Biochemist: An arginine on one of the target's helices sits among the nanobody's polar side chains, so let's start there. The target is a SnoaL-like domain-containing protein from Actinomycetes: MNENNKAVRNKELVLHGFTRFAAGDIDVLRTLLAKDFVEHSPGNPSGREAFIAYIAESPVARARLDLKRVVADDEHVMMHYHMTTDDDPRGIAVVDIWRVVDGEIVEHWDVVQPVPEDSQIPHGMF

The starting nanobody, numbered sequentially rather than by an antibody scheme, is: QVQLVESGGGLVQAGGSLRLSCAASGFTDDITGTHWYRQAPGKEREWVAAILSLNGDTHYADSVKGRFTISRDNAKNTVYLQMNSLKPEDTAVYYCNVRVLTSSGKYKDYWGQGTQVTVSA

Computed backbone of the complex, before any changes:
Amino acid sequence: MNENNKAVRNKELVLHGFTRFAAGDIDVLRTLLAKDFVEHSPGNPSGREAFIAYIAESPVARARLDLKRVVADDEHVMMHYHMTTDDDPRGIAVVDIWRVVDGEIVEHWDVVQPVPEDSQIPHGMF
Amino acid sequence: QVQLVESGGGLVQAGGSLRLSCAASGFTDDITGTHWYRQAPGKEREWVAAILSLNGDTHYADSVKGRFTISRDNAKNTVYLQMNSLKPEDTAVYYCNVRVLTSSGKYKDYWGQGTQVTVSA
């Protein structure tokens, strides 16, 4: 098959997962993550089941996630979003980086930055 | 029952236009995106265009960029492929594809039966 859409399929998969997760369906991660999933974010465990168990108890599982932009290539999907909670309404800016192989998410990195007061971001944070 | 029904194919002269439709019905899982593929006689099926359900992002194969436009009418659960400036090389059976992510951790593809597009010189 002459298929020139791997980046598009990767974006499609991860976008769907993000939407389900943001709506409270943490178990979507079990359908997306490879069994031996590798995590690089500090403090997060590797392995699909360990990662899911950890994330289920983390603030991100109950936060409001406002997706700003998504980019993908044939191997990675990057998501840029604003994460807020009732206790932290200013929130944080997050970039998640997911590596996708054959329709499975196999690896993750992230970058986080607290959103400062408006005086420090004259064009907004996003 | 899950169904994808393509329509809008036909015979057209080079330089002409056609609009294909893909109507989806019976899906219980969320559709993640709709893709168009095509297959010419003696050739492998090739990807043409996609529209992603969540954000409406559109993507095109290089061979059709600027000539084809994919769009979605959410009220009708229908995706369109507007094909302009058609060339004989666009002659093919065009297939609609929908993908869903199942609860078992596998994605599942659904295909329509196809609609013939023939572009005469």

Structural biologist: That is target Arg9, which hydrogen-bonds to binder His35, Tyr37 and Asn97. Nearby, target Lys11 and Glu12 meet CDR2, and target His16 lies between CDR1 and CDR3. All structures and binding effects here are model predictions, and experiments might disagree.

Biochemist: What do Asn55Thr, Leu101Gly and Asp109Thr do to the nanobody?

Structural biologist: They are predicted to be harmful. The binder docks differently, and none of the three keeps a steady contact. Leu101 in CDR3 rests against target His16, Thr31 and Leu32, so removing its side chain may matter most.

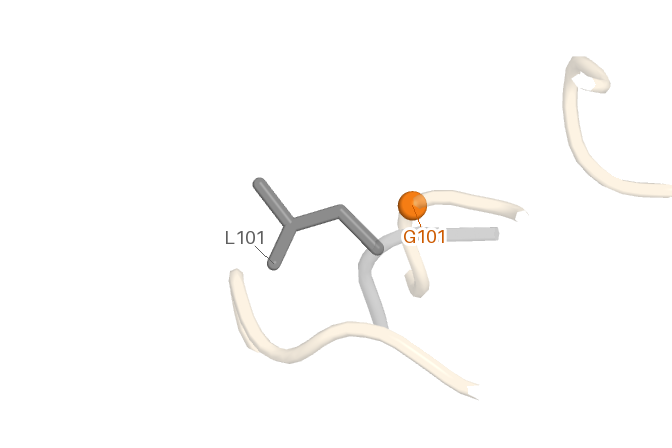
Leu101Gly, with the old binder overlaid on the new pose and no target residue near enough to draw; close-ups show old side chains gray, new ones orange and target residues blue. These views use one predicted model apiece and draw its polar contacts as dashes; the discussion ignores those that don't recur across predictions.

Biochemist: And His35Glu in CDR1?

Structural biologist: By the model, that design is less likely to bind. Glutamate forms a salt bridge with target Arg9 and a hydrogen bond to Asn5, but histidine's bond to Glu12 disappears, as does binder Asn97's to Arg9. Linking both target charges seems worth more than pairing with one.

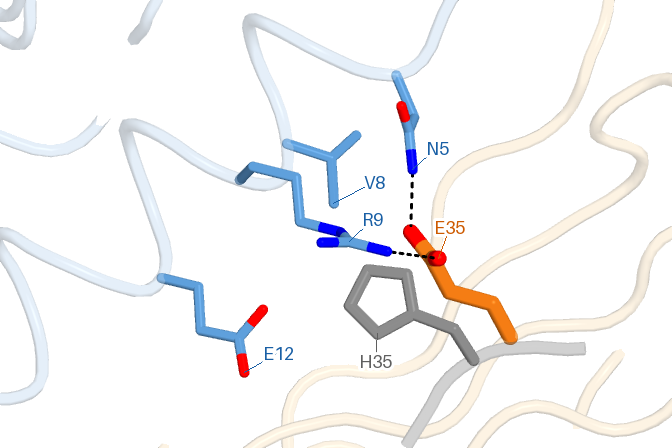
His35Glu beside target Asn5, Arg9 and Glu12.

Biochemist: How about Asn55Asp with Tyr107Leu?

Structural biologist: The pair is predicted to be helpful and becomes the current lead. Both positions previously only graze the target. Now Asp55 in CDR2 pairs with target Lys11, and Leu107 in CDR3 lies against Arg9 and Leu13. These gains may offset the hydrogen bonds that binder His35 and Tyr37 lose to Arg9.

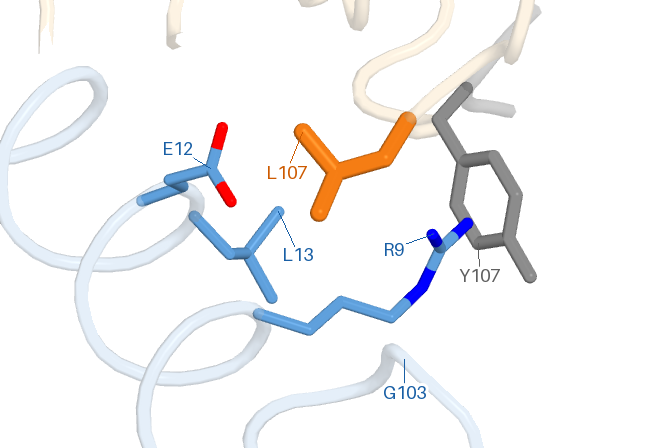
Tyr107Leu with target Arg9, Glu12 and Leu13.

Biochemist: Suppose we add Thr32Val and Leu101Phe, and revert with Leu107Tyr?

Structural biologist: That design is more likely to bind, by the model, and takes over as the current lead. Val32 loses a hydrogen bond to target Glu12 but keeps its packing. Phe101 extends beyond target His16 and Arg20 to Val28 and Thr31. Tyr107 now covers target Leu13, Thr31 and Leu32 and hydrogen-bonds to His16. The two lost Arg9 bonds also return. Broader aromatic coverage probably contributes, though the credit is shared.

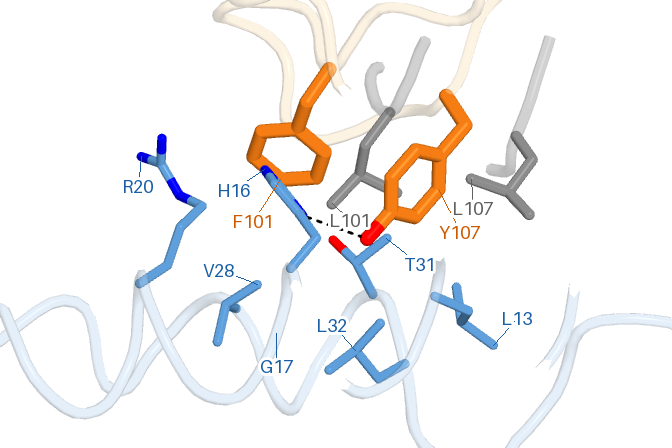
Leu101Phe and Leu107Tyr among target Leu13, His16, Arg20, Val28, Thr31 and Leu32.

Biochemist: What about Gly33Asn, Asp57Glu and Phe101Val?

Structural biologist: Very harmful, in the prediction, with no reliable docking to inspect. Valine has less reach than phenylalanine, and asparagine may crowd target Glu12, but neither can be singled out.

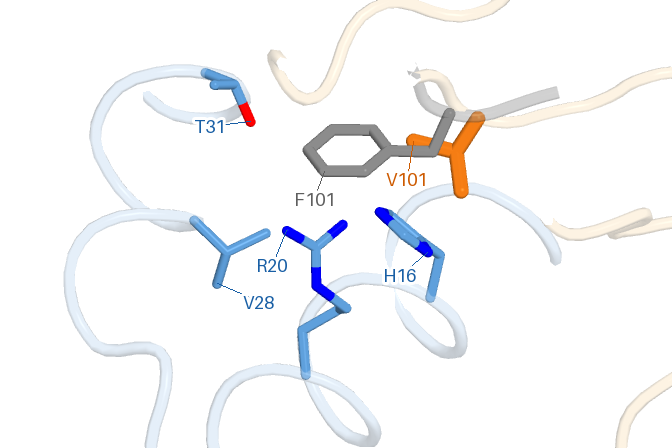
Phe101Val with target His16, Arg20, Val28 and Thr31.

Biochemist: And Val32Thr with Tyr107Phe?

Structural biologist: The model makes binding much less likely. Thr32 regains its hydrogen bond to target Glu12, while Phe107 loses the bond to His16 and contact with Thr31. Binder Gly105 also releases Thr31, and Arg99 loses its salt bridge to Glu12. I suspect tyrosine's hydroxyl helps position CDR3, although both substitutions could contribute.

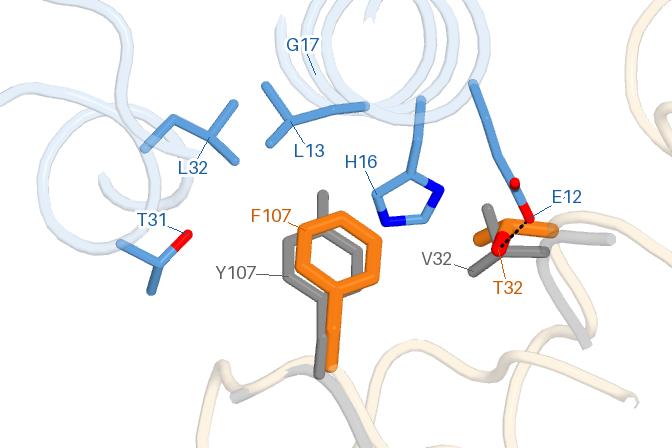
Tyr107Phe and Val32Thr near target Glu12, Leu13, His16, Thr31 and Leu32.

Biochemist: How do Leu52Lys, His59Tyr and Gly105Asn fare?

Structural biologist: They are predicted to be severely harmful, and the binder cannot be placed with confidence. Leu52 in CDR2 lies against target Lys11 and Glu12, so lysine there might meet repulsion as well as attraction. The cause remains unresolved.

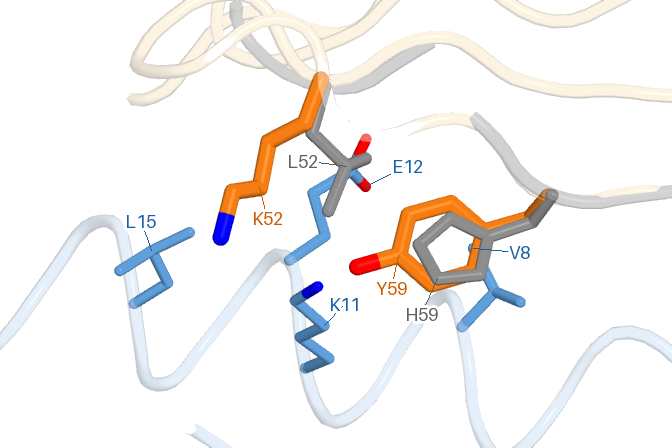
Leu52Lys and His59Tyr, overlaid on the earlier pose, near target Val8, Lys11 and Glu12.

Biochemist: What about Leu52Tyr with Asn97Asp?

Structural biologist: That design is far less likely to bind, by the model. Yet Tyr52 adds a hydrogen bond to target Val8's backbone, and Asp97 turns a hydrogen bond with Arg9 into a salt bridge. Binder Asp55 loses contact with Leu15, but that hardly explains the drop.

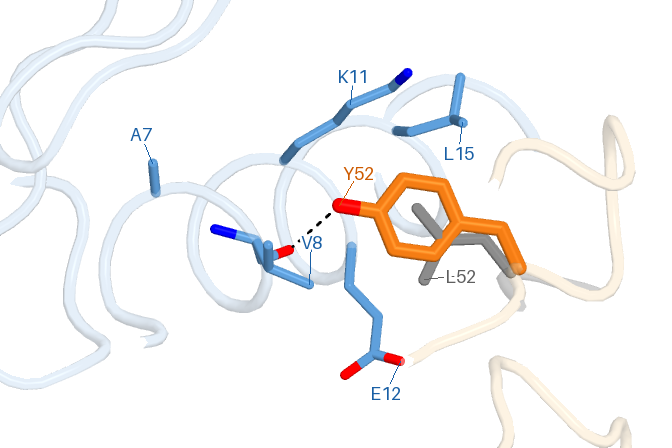
Leu52Tyr beside target Val8, Lys11 and Glu12.

Biochemist: And Asn97Lys, Arg99Tyr and Gly105Arg, all in CDR3?

Structural biologist: Strongly harmful, the model predicts. Lys97 puts a positive charge beside target Arg9, which loses its bonds to binder His35 and Tyr37. Tyr99 gives up the salt bridge to target Glu12. Arg105 gains one with target Asp25, apparently too little compensation.

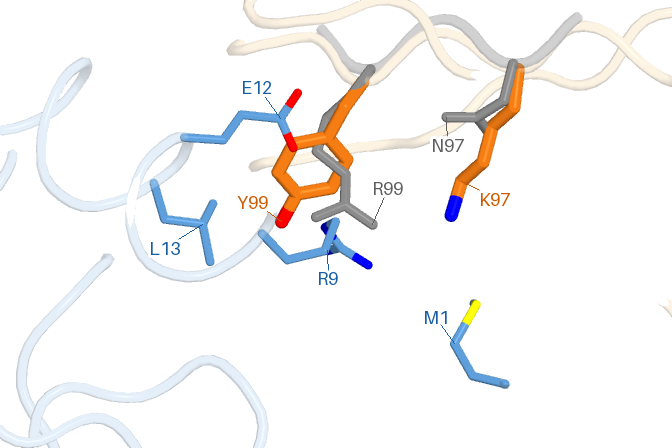
Arg99Tyr and Asn97Lys near target Arg9, Glu12 and Leu13.

Biochemist: What happens with Asp30Ser, Ala50Val and Leu52Met?

Structural biologist: Predicted binding becomes much less likely, and no dependable pose emerges. Serine cannot keep Asp30's salt bridge to target Arg20, and the other substitutions might disturb the fit around Val8 and Lys11.

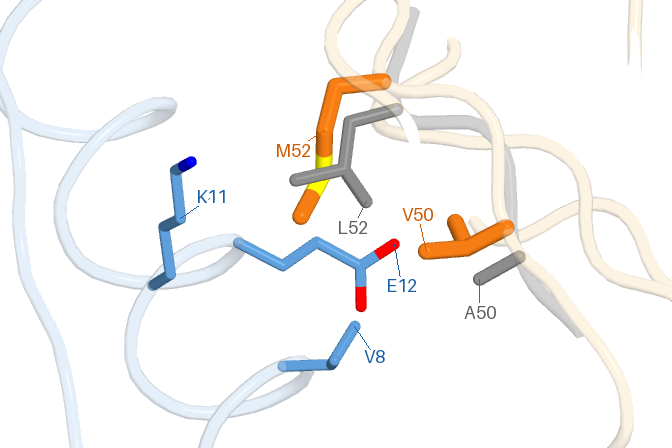
Leu52Met and Ala50Val with target Val8, Lys11 and Glu12.

Biochemist: And Leu54Asp alone, in CDR2?

Structural biologist: It is predicted to be helpful, giving a new current lead. Aspartate touches the same target residues as leucine, Leu15, His16 and Thr19, so the contacts don't explain the gain.

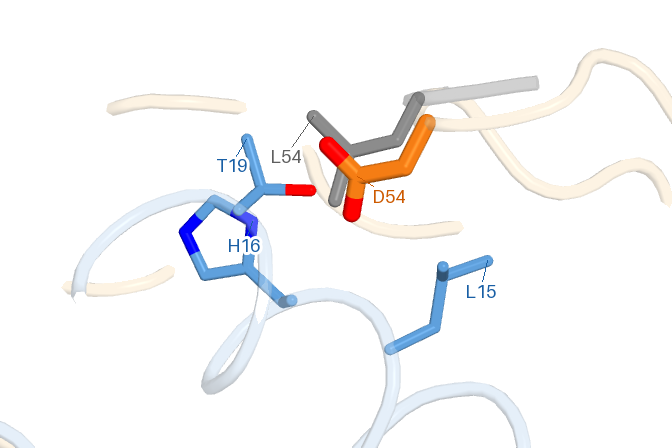
Leu54Asp against target Leu15, His16 and Thr19.

Biochemist: From there, what do Asp30Glu, Asp54Glu and Phe101Leu do?

Structural biologist: They leave the design far less likely to bind, by the model. Glu54 keeps its neighbors, but Glu30 trades the target Arg20 salt bridge for a hydrogen bond to His16. Leu101 touches only His16, and binder Gly105 and Tyr107 lose target Thr31. Side-chain length and shape seem to matter even when the chemistry is conserved.

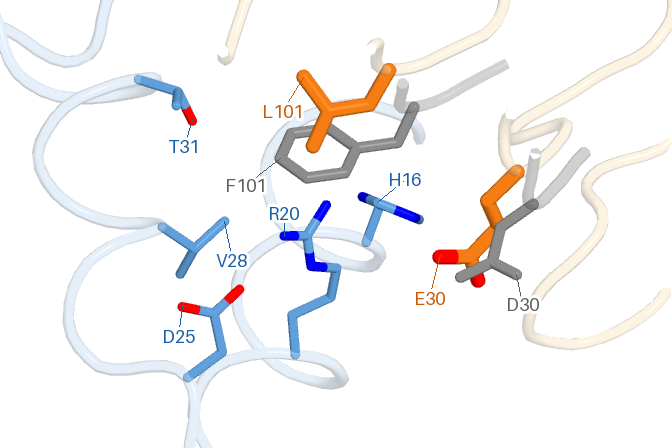
Phe101Leu and Asp30Glu near target His16, Arg20, Val28 and Thr31.

Biochemist: How about Val32His and Gly33Arg?

Structural biologist: The prediction is very harmful, with no trustworthy placement. Both enlarge CDR1 where it approaches target Glu12, so crowding is plausible.

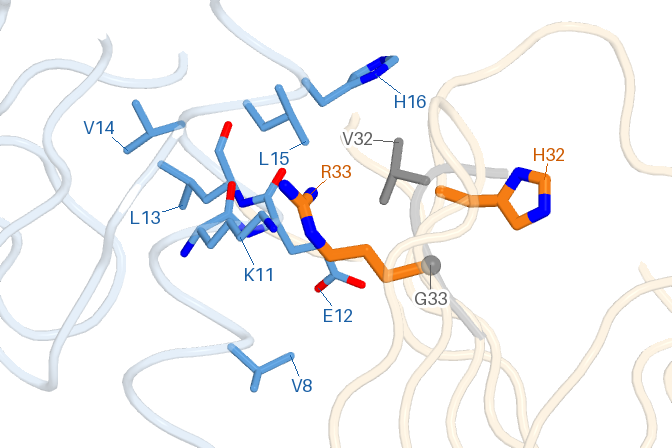
Gly33Arg and Val32His, overlaid on the earlier pose, near target Lys11, Glu12 and His16.

Biochemist: And Asp57Ser?

Structural biologist: It is predicted to be harmless, about level with the current lead, which keeps aspartate. The salt bridge to target Lys11 becomes a hydrogen bond. Binder Asp55 perhaps supplies enough countercharge.

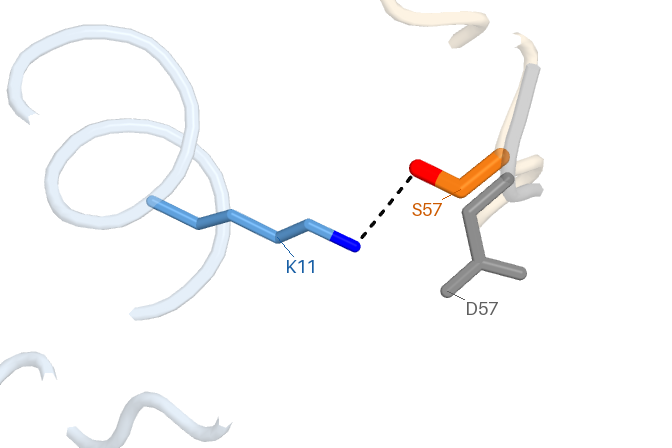
Asp57Ser beside target Lys11.

Biochemist: What about His35Tyr?

Structural biologist: By the model, this substitution alone makes binding much less likely, and the docking becomes uncertain. Like glutamate, tyrosine presumably cannot reproduce histidine's fit between target Arg9 and Glu12.

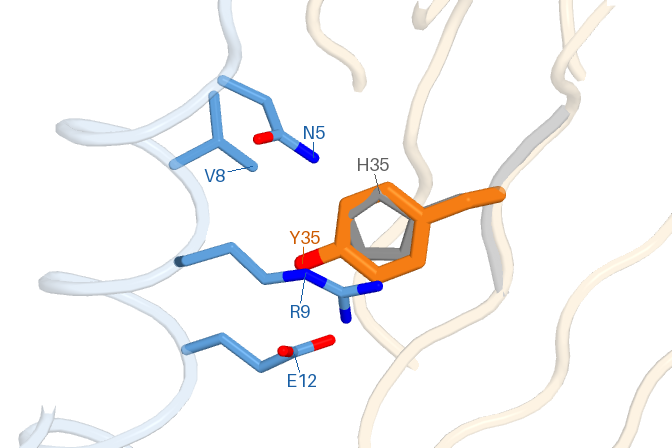
His35Tyr, overlaid on the earlier pose, near target Asn5, Arg9 and Glu12.

Biochemist: And Asp54Thr, Arg99Gln and Phe101His together?

Structural biologist: They are predicted to be highly harmful. Thr54 loses target His16. Gln99 hydrogen-bonds to target Arg9 but forfeits the Glu12 salt bridge. His101 bonds to target Arg20 and Thr31 but leaves Val28. The new hydrogen bonds apparently cannot replace the lost packing and charge pairing.

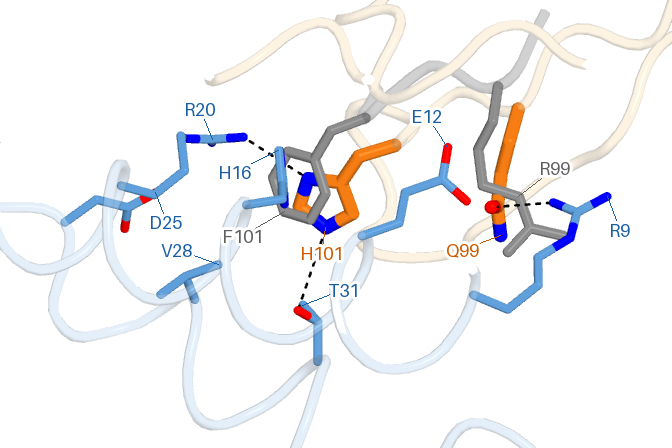
Phe101His and Arg99Gln with target Arg9, Glu12, His16, Arg20, Val28 and Thr31.

Biochemist: What does Asn97His do?

Structural biologist: It is very harmful in the prediction. The pose shifts, His97 makes no stable contact, and binder His35 loses target Arg9. Asparagine's small, neutral amide seems to suit this spot, consistent with the aspartate and lysine designs.

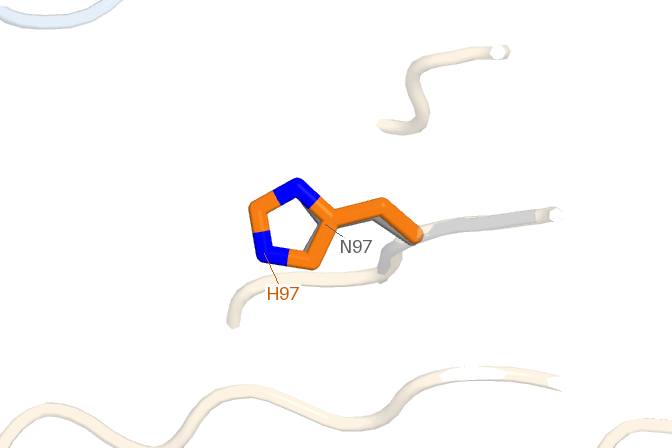
Asn97His, with the old binder overlaid on the new pose and no target residue near enough to draw.

Biochemist: Which design comes out best overall?

Structural biologist: The one carrying Thr32Val, Leu54Asp, Asn55Asp and Leu101Phe. By the model, it is far more likely to bind than the start, with a confidently predicted interface: QVQLVESGGGLVQAGGSLRLSCAASGFTDDIVGTHWYRQAPGKEREWVAAILSDDGDTHYADSVKGRFTISRDNAKNTVYLQMNSLKPEDTAVYYCNVRVFTSSGKYKDYWGQGTQVTVSA

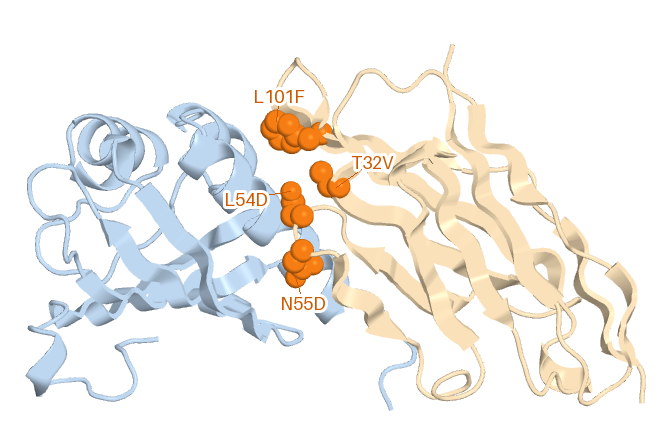
The whole final complex, with the target pale blue, the binder pale orange and side chains that differ from the start as orange spheres.

Biochemist: So what does this target want from a binder?

Structural biologist: The predictions favor His35 and Asn97, supported by Tyr37, around target Arg9, with single substitutions making the case for the first two. They favor aromatic Phe101 and Tyr107, hydroxyl included, over the target surface from Leu13 and His16 to Thr31 and Leu32. Binder Asp30, Asp55 and Arg99 pair with target Arg20, Lys11 and Glu12 respectively. Aspartate is preferred to leucine at binder position 54, while 57 tolerates serine.

From the combined substitutions, they more tentatively favor keeping Val32, Gly33, Leu52 and Gly105. Avoid extra bulk or charge at binder positions 35 and 97, and smaller side chains at 101. Above all, a new salt bridge is no predicted gain in itself, especially when it disrupts the hydrogen bonds around target Arg9.